Biochemist: The target is a bacterial GIY-YIG nuclease family protein: MSDWTVYIIRCSDDSYYTGITTDVERRFEQHLSGKGAKYFYGRSPVEVVYTEYCENRSLASRREAQIKGLDRAQKIRLFSLPS

The starting minibinder is: SEAYNDLLDALGDFVPVTEGEMRRAVRRVVRYGSLDEVRDMVRDYRGGIRDSRRMVRETTSPAMRRLFRSMVRVDTRLLPLLERRLAELAAAAQ

Modelled complex:
């Protein structure tokens, strides 16, 4: 059973990309090298600013969609919280 | 394998990824995936369908319900490809 992670990447244009994956390091490198999401065709990933572990893909997808619905201030509050 | 990892990555991008793209990724796992990889993917699809159906029932958001219904629909259409391949590989291993 694969474990899923919801992650947020800060981009070169100061935007935030939200995704889910089973391997954050592998996915980040794919985005950086141009083999990832089309979102990164016009901007570069700079750093992963948030990770959240999810038990399965469906919960991760729900969480991803919730985070995508947040405005910028709400997202910044999310990854500024102590773990 | 590369096909297996590519399918995992496509599953992570599901919302922006079309059914056609998902079908192509699944077909590569069917063609190139090992017995263990195909078995793992069947397990993930079966669990994902079950979990997504639960999310359809539990969510109050129309947008989230639409998302999970789409996930159920696509995964249900593609699971038989993986199951058929798993049966072939399991039979060949005996």
């Amino acid at each position: 059973m694969s474990d899923w992670t919801v992650y947020i990447i800060r981009c070169s244009d100061d935007s935030y990309y939200t995704g889910i994956t089973t391997d954050v390091e592998r996915r980040f490198e794919q985005h950086l090298s141009g083999k990832g999401a089309k979102y990164f065709y016009g901007r570069s990933p700079v750093e992963v600013v948030y990770t959240e572990y999810c038990e399965n893909r469906s919960l991760a997808s729900r969480r991803e969609a919730q985070i995508k619905g947040l405005d910028r201030a709400q997202k910044i509050r999310l990854f500024s919280l102590p773990s | 394998s590369e096909a297996y990892n590519d399918l995992l990555d496509a599953l992570g991008d599901f919302v922006p990824v079309t059914e056609g793209e998902m079908r192509r990724a699944v077909r590569r796992v069917v063609r190139y995936g090992s017995l263990d990889e195909v078995r793992d993917m069947v397990r993930d699809y079966r669990g994902g369908i079950r979990d997504s159906r639960r999310m359809v029932r539990e969510t109050t958001s129309p947008a989230m319900r639409r998302l999970f219904r789409s996930m159920v629909r696509v995964d249900t259409r593609l699971l038989p490809l993986l199951e058929r391949r798993l049966a072939e590989l399991a039979a060949a291993a005996q």

Structural biologist: All structures and binding outcomes here are computed predictions, not measurements.

Biochemist: Is this binder improved by D9->E + D51->Y?

Structural biologist: It appears not; predicted binding worsens. The swaps lengthen an acid in helix 1 and replace one in helix 3 with an aromatic ring. Neither the start nor this variant docks convincingly, so contacts offer no explanation.

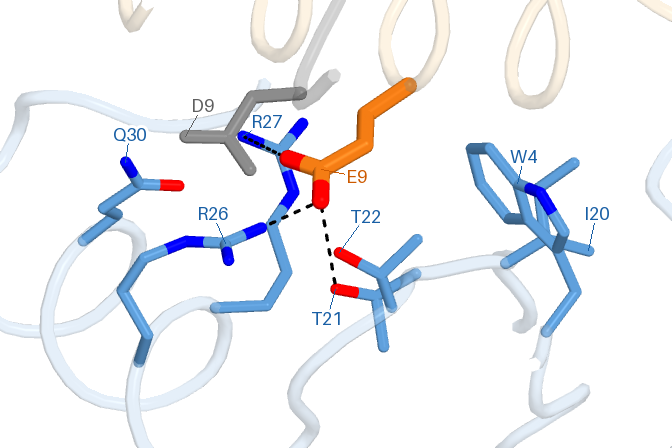
D9->E near target R26, R27 and Q30, with the old side chain gray, the new one orange and target residues blue. Throughout, dashed lines are the polar contacts of just the one model drawn; a bond that most other predictions lack is treated as absent in the text.

Biochemist: What would you expect D9->L + M64->G to do to binding?

Structural biologist: Probably weaken it. Helix 1 loses a charge and helix 4 gains a glycine, which tends to destabilize helices, but the placement remains too uncertain to assign a cause.

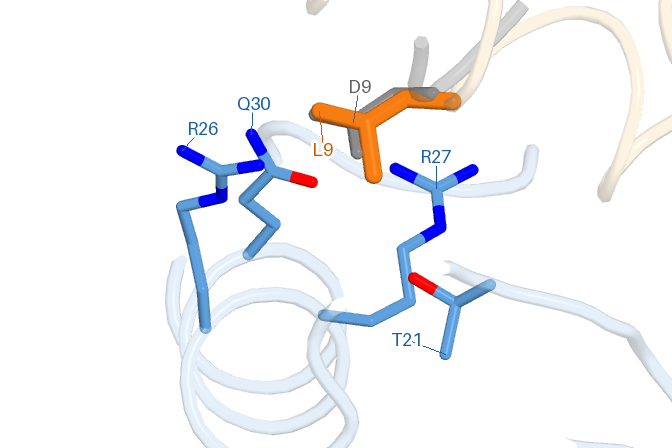
D9->L with target T21, R26, R27 and Q30.

Biochemist: Your verdict on Y4->S + G12->I: tighter, looser or the same?

Structural biologist: Looser, by prediction. Helix 1 sheds a ring and gains a branched side chain, still without a reliable binding mode. The start remains the running best.

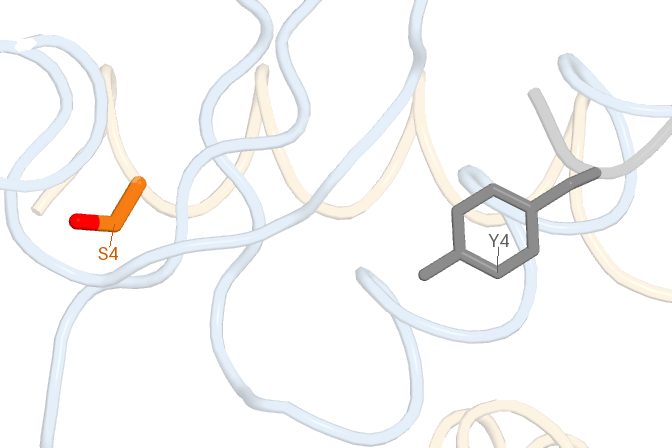
Y4->S, with the old binder laid onto the new pose and no target residue close enough to draw.

Biochemist: Would ordering P16->D + S52->D give me a better binder?

Structural biologist: Yes, a far better one is predicted, now with a well-defined pose. In helix 3, binder D52 hydrogen-bonds to target S58, including through the backbone. Binder D16 makes no consistent target contact, though removing proline may steady helix 1. Either swap could be responsible, and both enter the running best.

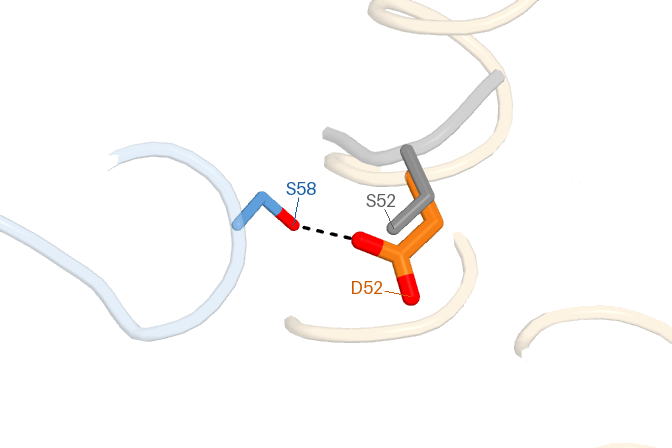
S52->D with target S58.

Biochemist: Could D51->T + F68->M cost the binder some grip?

Structural biologist: Yes, the modelled grip loosens. Binder T51 rests against target S58, which D51 only grazed. But in helix 4, F68 covered target S58, S61 and R62, and methionine keeps only R62. Although binder G48 and M71 pick up contacts with those serines, the broad ring may fit this patch better.

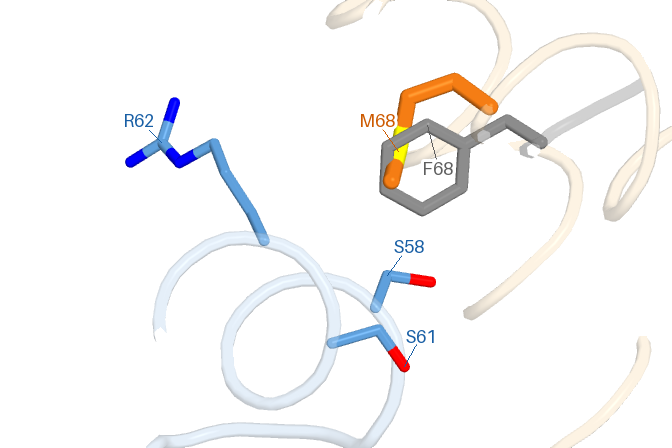
F68->M with target S58, S61 and R62.

Biochemist: Hypothetically, would E2->D + L11->A make binding worse or better?

Structural biologist: Neither, in the prediction. In helix 1, position 2 stays uninvolved, while A11 lies against target R57 as leucine did and adds a backbone hydrogen bond. Binder D44 trades its salt bridge with R57 for contacts with target M1 and S2. Gains and losses may cancel, and neither swap is kept.

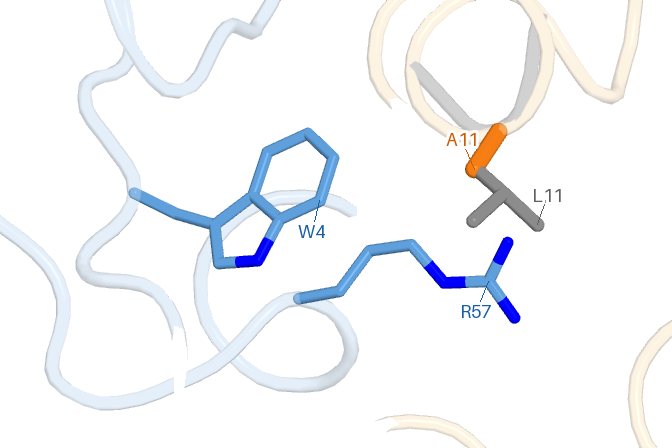
L11->A with target W4 and R57.

Biochemist: Is the binder improved by L11->I + D13->Y?

Structural biologist: It appears not; predicted binding worsens sharply and the pose becomes unreliable. Binder L11 lay against target R57, and D13, also in helix 1, formed a salt bridge with target R27. Tyrosine cannot supply that charge, and isoleucine branches close to the backbone, so either could hurt.

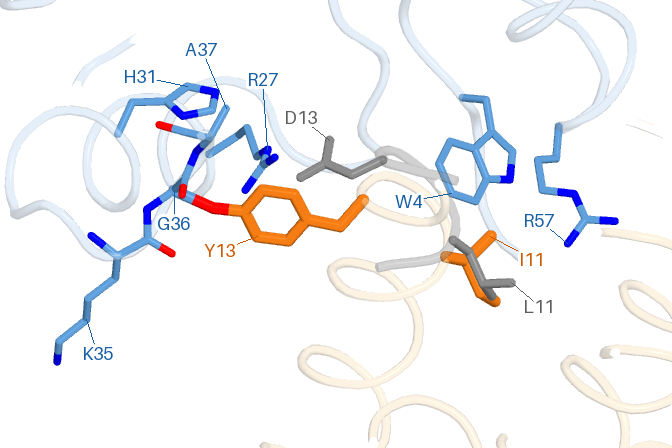
L11->I + D13->Y with target residues including W4, R27 and R57.

Biochemist: What should N5->D + G12->A do to binding strength?

Structural biologist: Probably weaken it greatly, with no dependable pose left. Binder N5 rested on target R26, where an acid would seem welcome. Binder G12 skimmed target W4, I20 and E64, so perhaps even a methyl group crowds that spot.

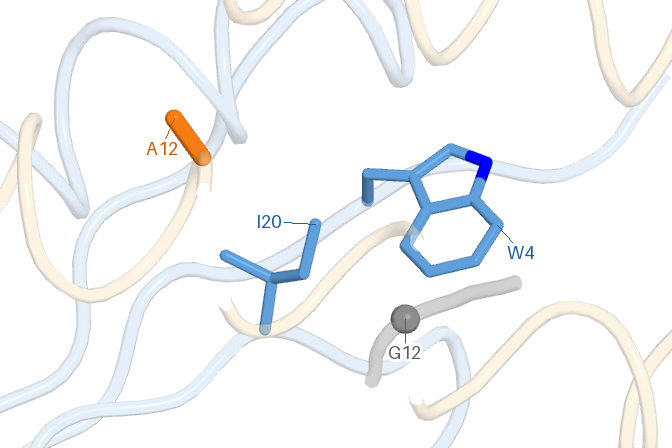
G12->A with target W4 and I20, the variant laid onto the earlier pose.

Biochemist: Tighter, looser or the same with D9->Q + D75->E?

Structural biologist: Much looser, as modelled, and the docking turns uncertain. Binder D9 formed salt bridges with target R26 and R27 and hydrogen-bonded to Q30. In helix 4, D75 paired with target R57. Glutamine removes one charge and glutamate shifts the other, suggesting that charge, reach or both matter.

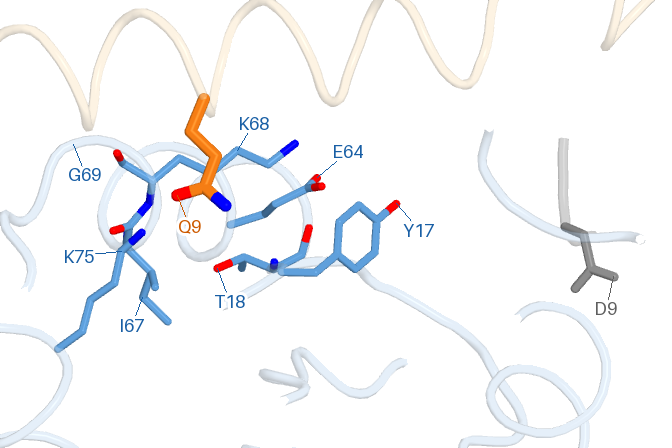
D9->Q, the variant laid onto the earlier pose, with target residues including Y17, E64 and K68.

Biochemist: Would I get a better binder by ordering L11->W + F68->L?

Structural biologist: No, a far worse one is expected. Binder W11 keeps target R57 and also reaches W4, but L68 only brushes target S58, giving up the patch phenylalanine covered. Binder M64 also leaves target A65. Weaker helix 4 packing is a plausible cause, though the bulky tryptophan may contribute.

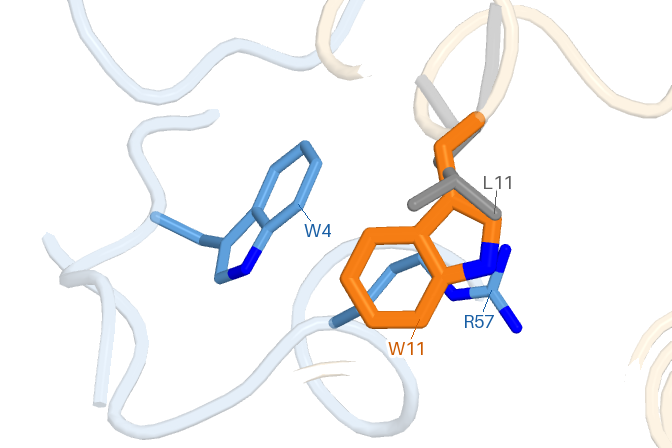
L11->W with target W4 and R57.

Biochemist: Could L8->M + M55->N loosen the grip?

Structural biologist: Yes, the predicted grip loosens greatly. In helix 1, position 8 moves from target T22 to W4. In helix 3, M55 spanned target S58, L59 and R62, whereas asparagine only hydrogen-bonds to S58. Binder M64 and F68 lose packing too. A short, neutral side chain may serve the area around R62 poorly.

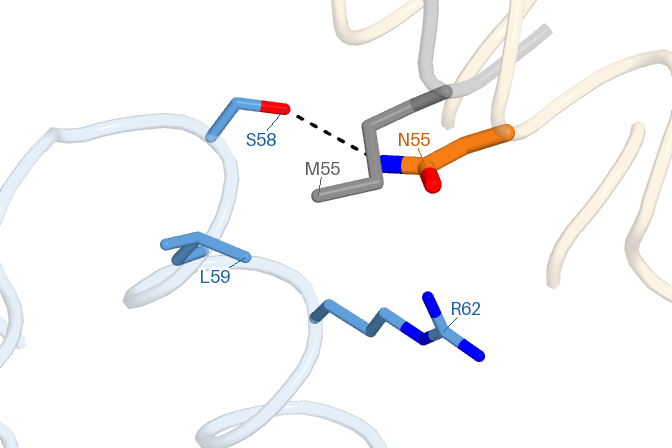
M55->N with target S58, L59 and R62.

Biochemist: Would N5->Y + G12->R make binding worse or better?

Structural biologist: Far worse, by prediction, with no trustworthy pose. Tyrosine replaces the asparagine against target R26, and arginine puts bulk and positive charge where glycine sat near target W4 and I20. Every replacement of G12 so far accompanies a loss, which suggests limited room, though none comes alone.

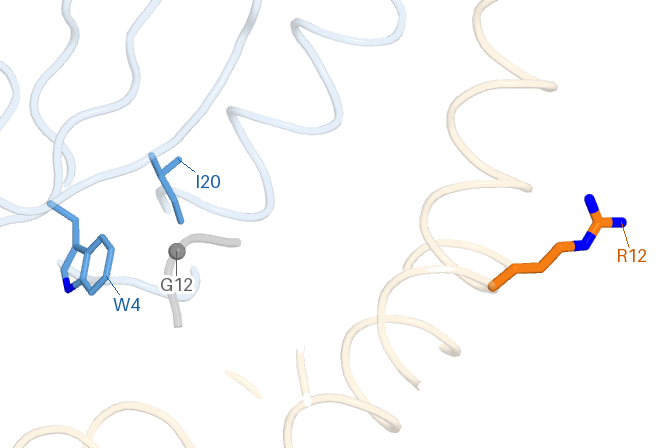
G12->R with target W4 and I20, the variant laid onto the earlier pose.

Biochemist: Do L8->E + D51->N improve the binder?

Structural biologist: It appears not; predicted binding hardly changes. Binder E8 keeps leucine's contact with target T22 and adds a hydrogen bond to its polar side chain. Binder N51 grazes target N56 and S58 just as aspartate did. Both positions seem to allow some latitude, and the running best stands.

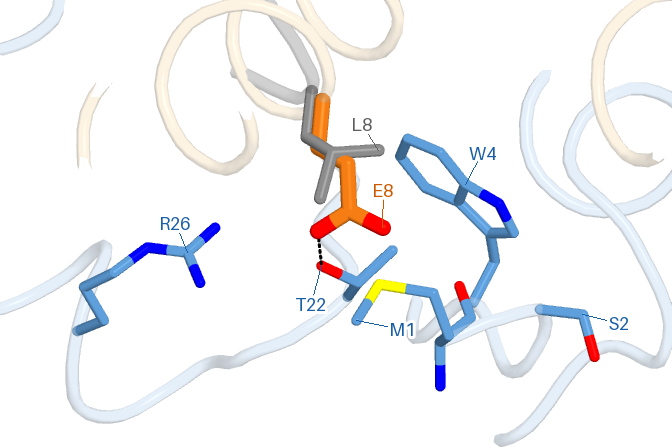
L8->E with target residues including W4, T22 and R26.

Biochemist: What do you expect from D13->H + M64->I?

Structural biologist: Probably weaker binding. At binder position 13, the salt bridge with target R27 becomes a hydrogen bond. Binder I64 scarcely reaches target R62 and A65, where the longer methionine nestled, and M55 slips off target S58 and L59. Lost charge and lost packing could both matter.

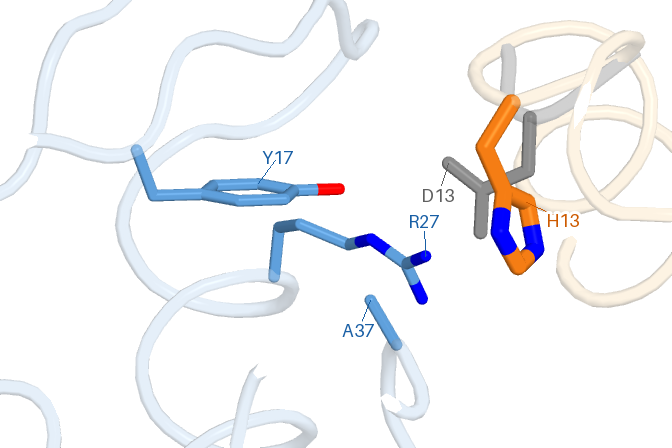
D13->H with target Y17, R27 and A37.

Biochemist: And your verdict on N5->Y + M55->E?

Structural biologist: Tighter, in the prediction, so both join the running best. Binder Y5 lies against target R26 as asparagine did, and E55 exchanges methionine's packing for a salt bridge with target R62. Elsewhere, binder D6 pairs with target R26 and L11 reaches target W4, while D44 loses target R57 and F68 loses R62.

Glutamate offers reach and charge that asparagine lacked at 55, which may explain the contrast, though the credit cannot be divided. Finding Y5 in an improved design also casts more suspicion on G12->R for the earlier loss.

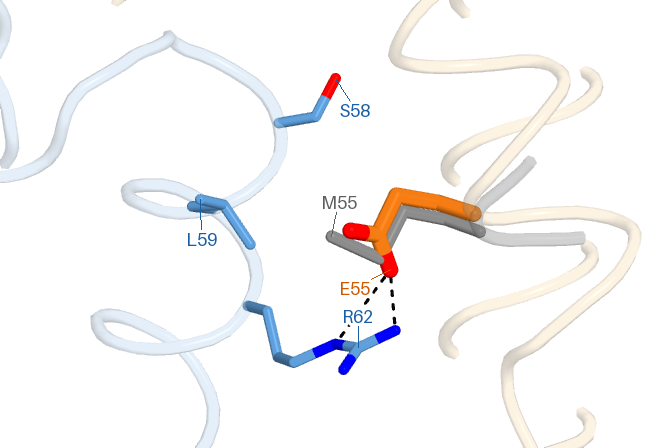
M55->E with target S58, L59 and R62.

Biochemist: Would ordering E2->D + M71->F get me a better binder?

Structural biologist: No, a worse one is predicted. Position 2 still makes no lasting contact. In helix 4, M71 lay against target R57, but phenylalanine settles on target S61 instead. Binder L11 loses target W4 and its backbone hydrogen bond to R57, although D44 regains its salt bridge. Flexible methionine may fit beside that arginine better.

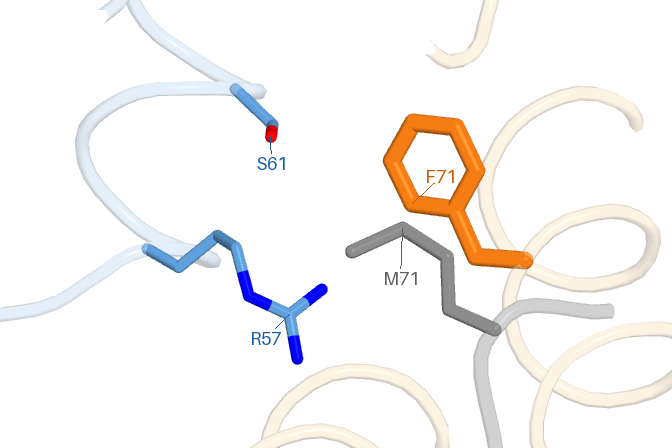
M71->F with target R57 and S61.

Biochemist: Could Y4->F + M71->F cost some grip?

Structural biologist: Yes, the computed grip loosens. Without its hydroxyl, binder position 4 loses a faint contact with target S2. Binder F71 again sits on target S61 instead of R57, and D6 loses its salt bridge with target R26. A loss with two different partners points toward M71->F, without proving it.

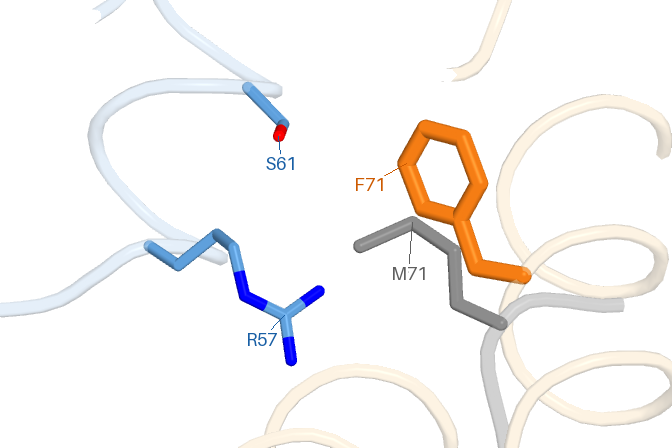
M71->F with target R57 and S61.

Biochemist: Which design is best overall?

Structural biologist: The one carrying N5->Y + P16->D + S52->D + M55->E, predicted to bind far better than the start, with a well-defined interface: SEAYYDLLDALGDFVDVTEGEMRRAVRRVVRYGSLDEVRDMVRDYRGGIRDDRREVRETTSPAMRRLFRSMVRVDTRLLPLLERRLAELAAAAQ

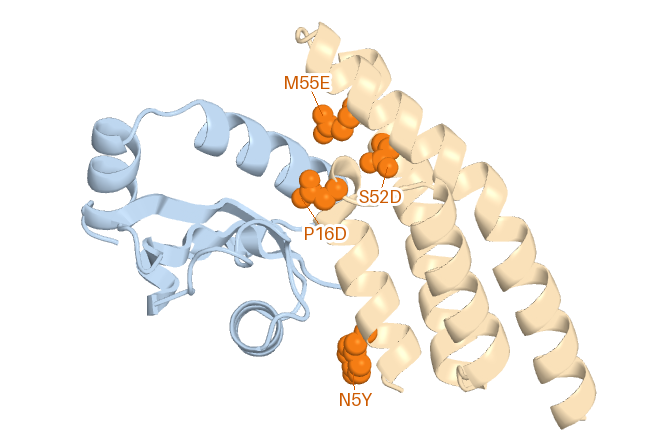
The final complex, with the target pale blue, the binder pale orange and side chains that differ from the start as orange spheres.

Biochemist: What does this target want from a binder?

Structural biologist: The predictions favor acids facing its arginines: binder D6 and D9 at target R26, D9 and D13 at R27, D52 and D75 at R57, and E55 at R62. Binder D52 also hydrogen-bonds to target S58, and D44 to target S2.

Around those charges they favor fitted packing: binder Y5 on target R26, L11 on W4 and R57, M64 on R62 and A65, F68 on S58 and S61, and M71 on R57. Aspartate at binder position 16, replacing proline, may help indirectly.

They disfavor enlarging binder G12, neutralizing D9 or D13, lengthening D75, shortening the side chain at 55 or 64, removing the ring at 68, and adding one at 71. Since every round pairs two swaps, each single-position preference remains an inference.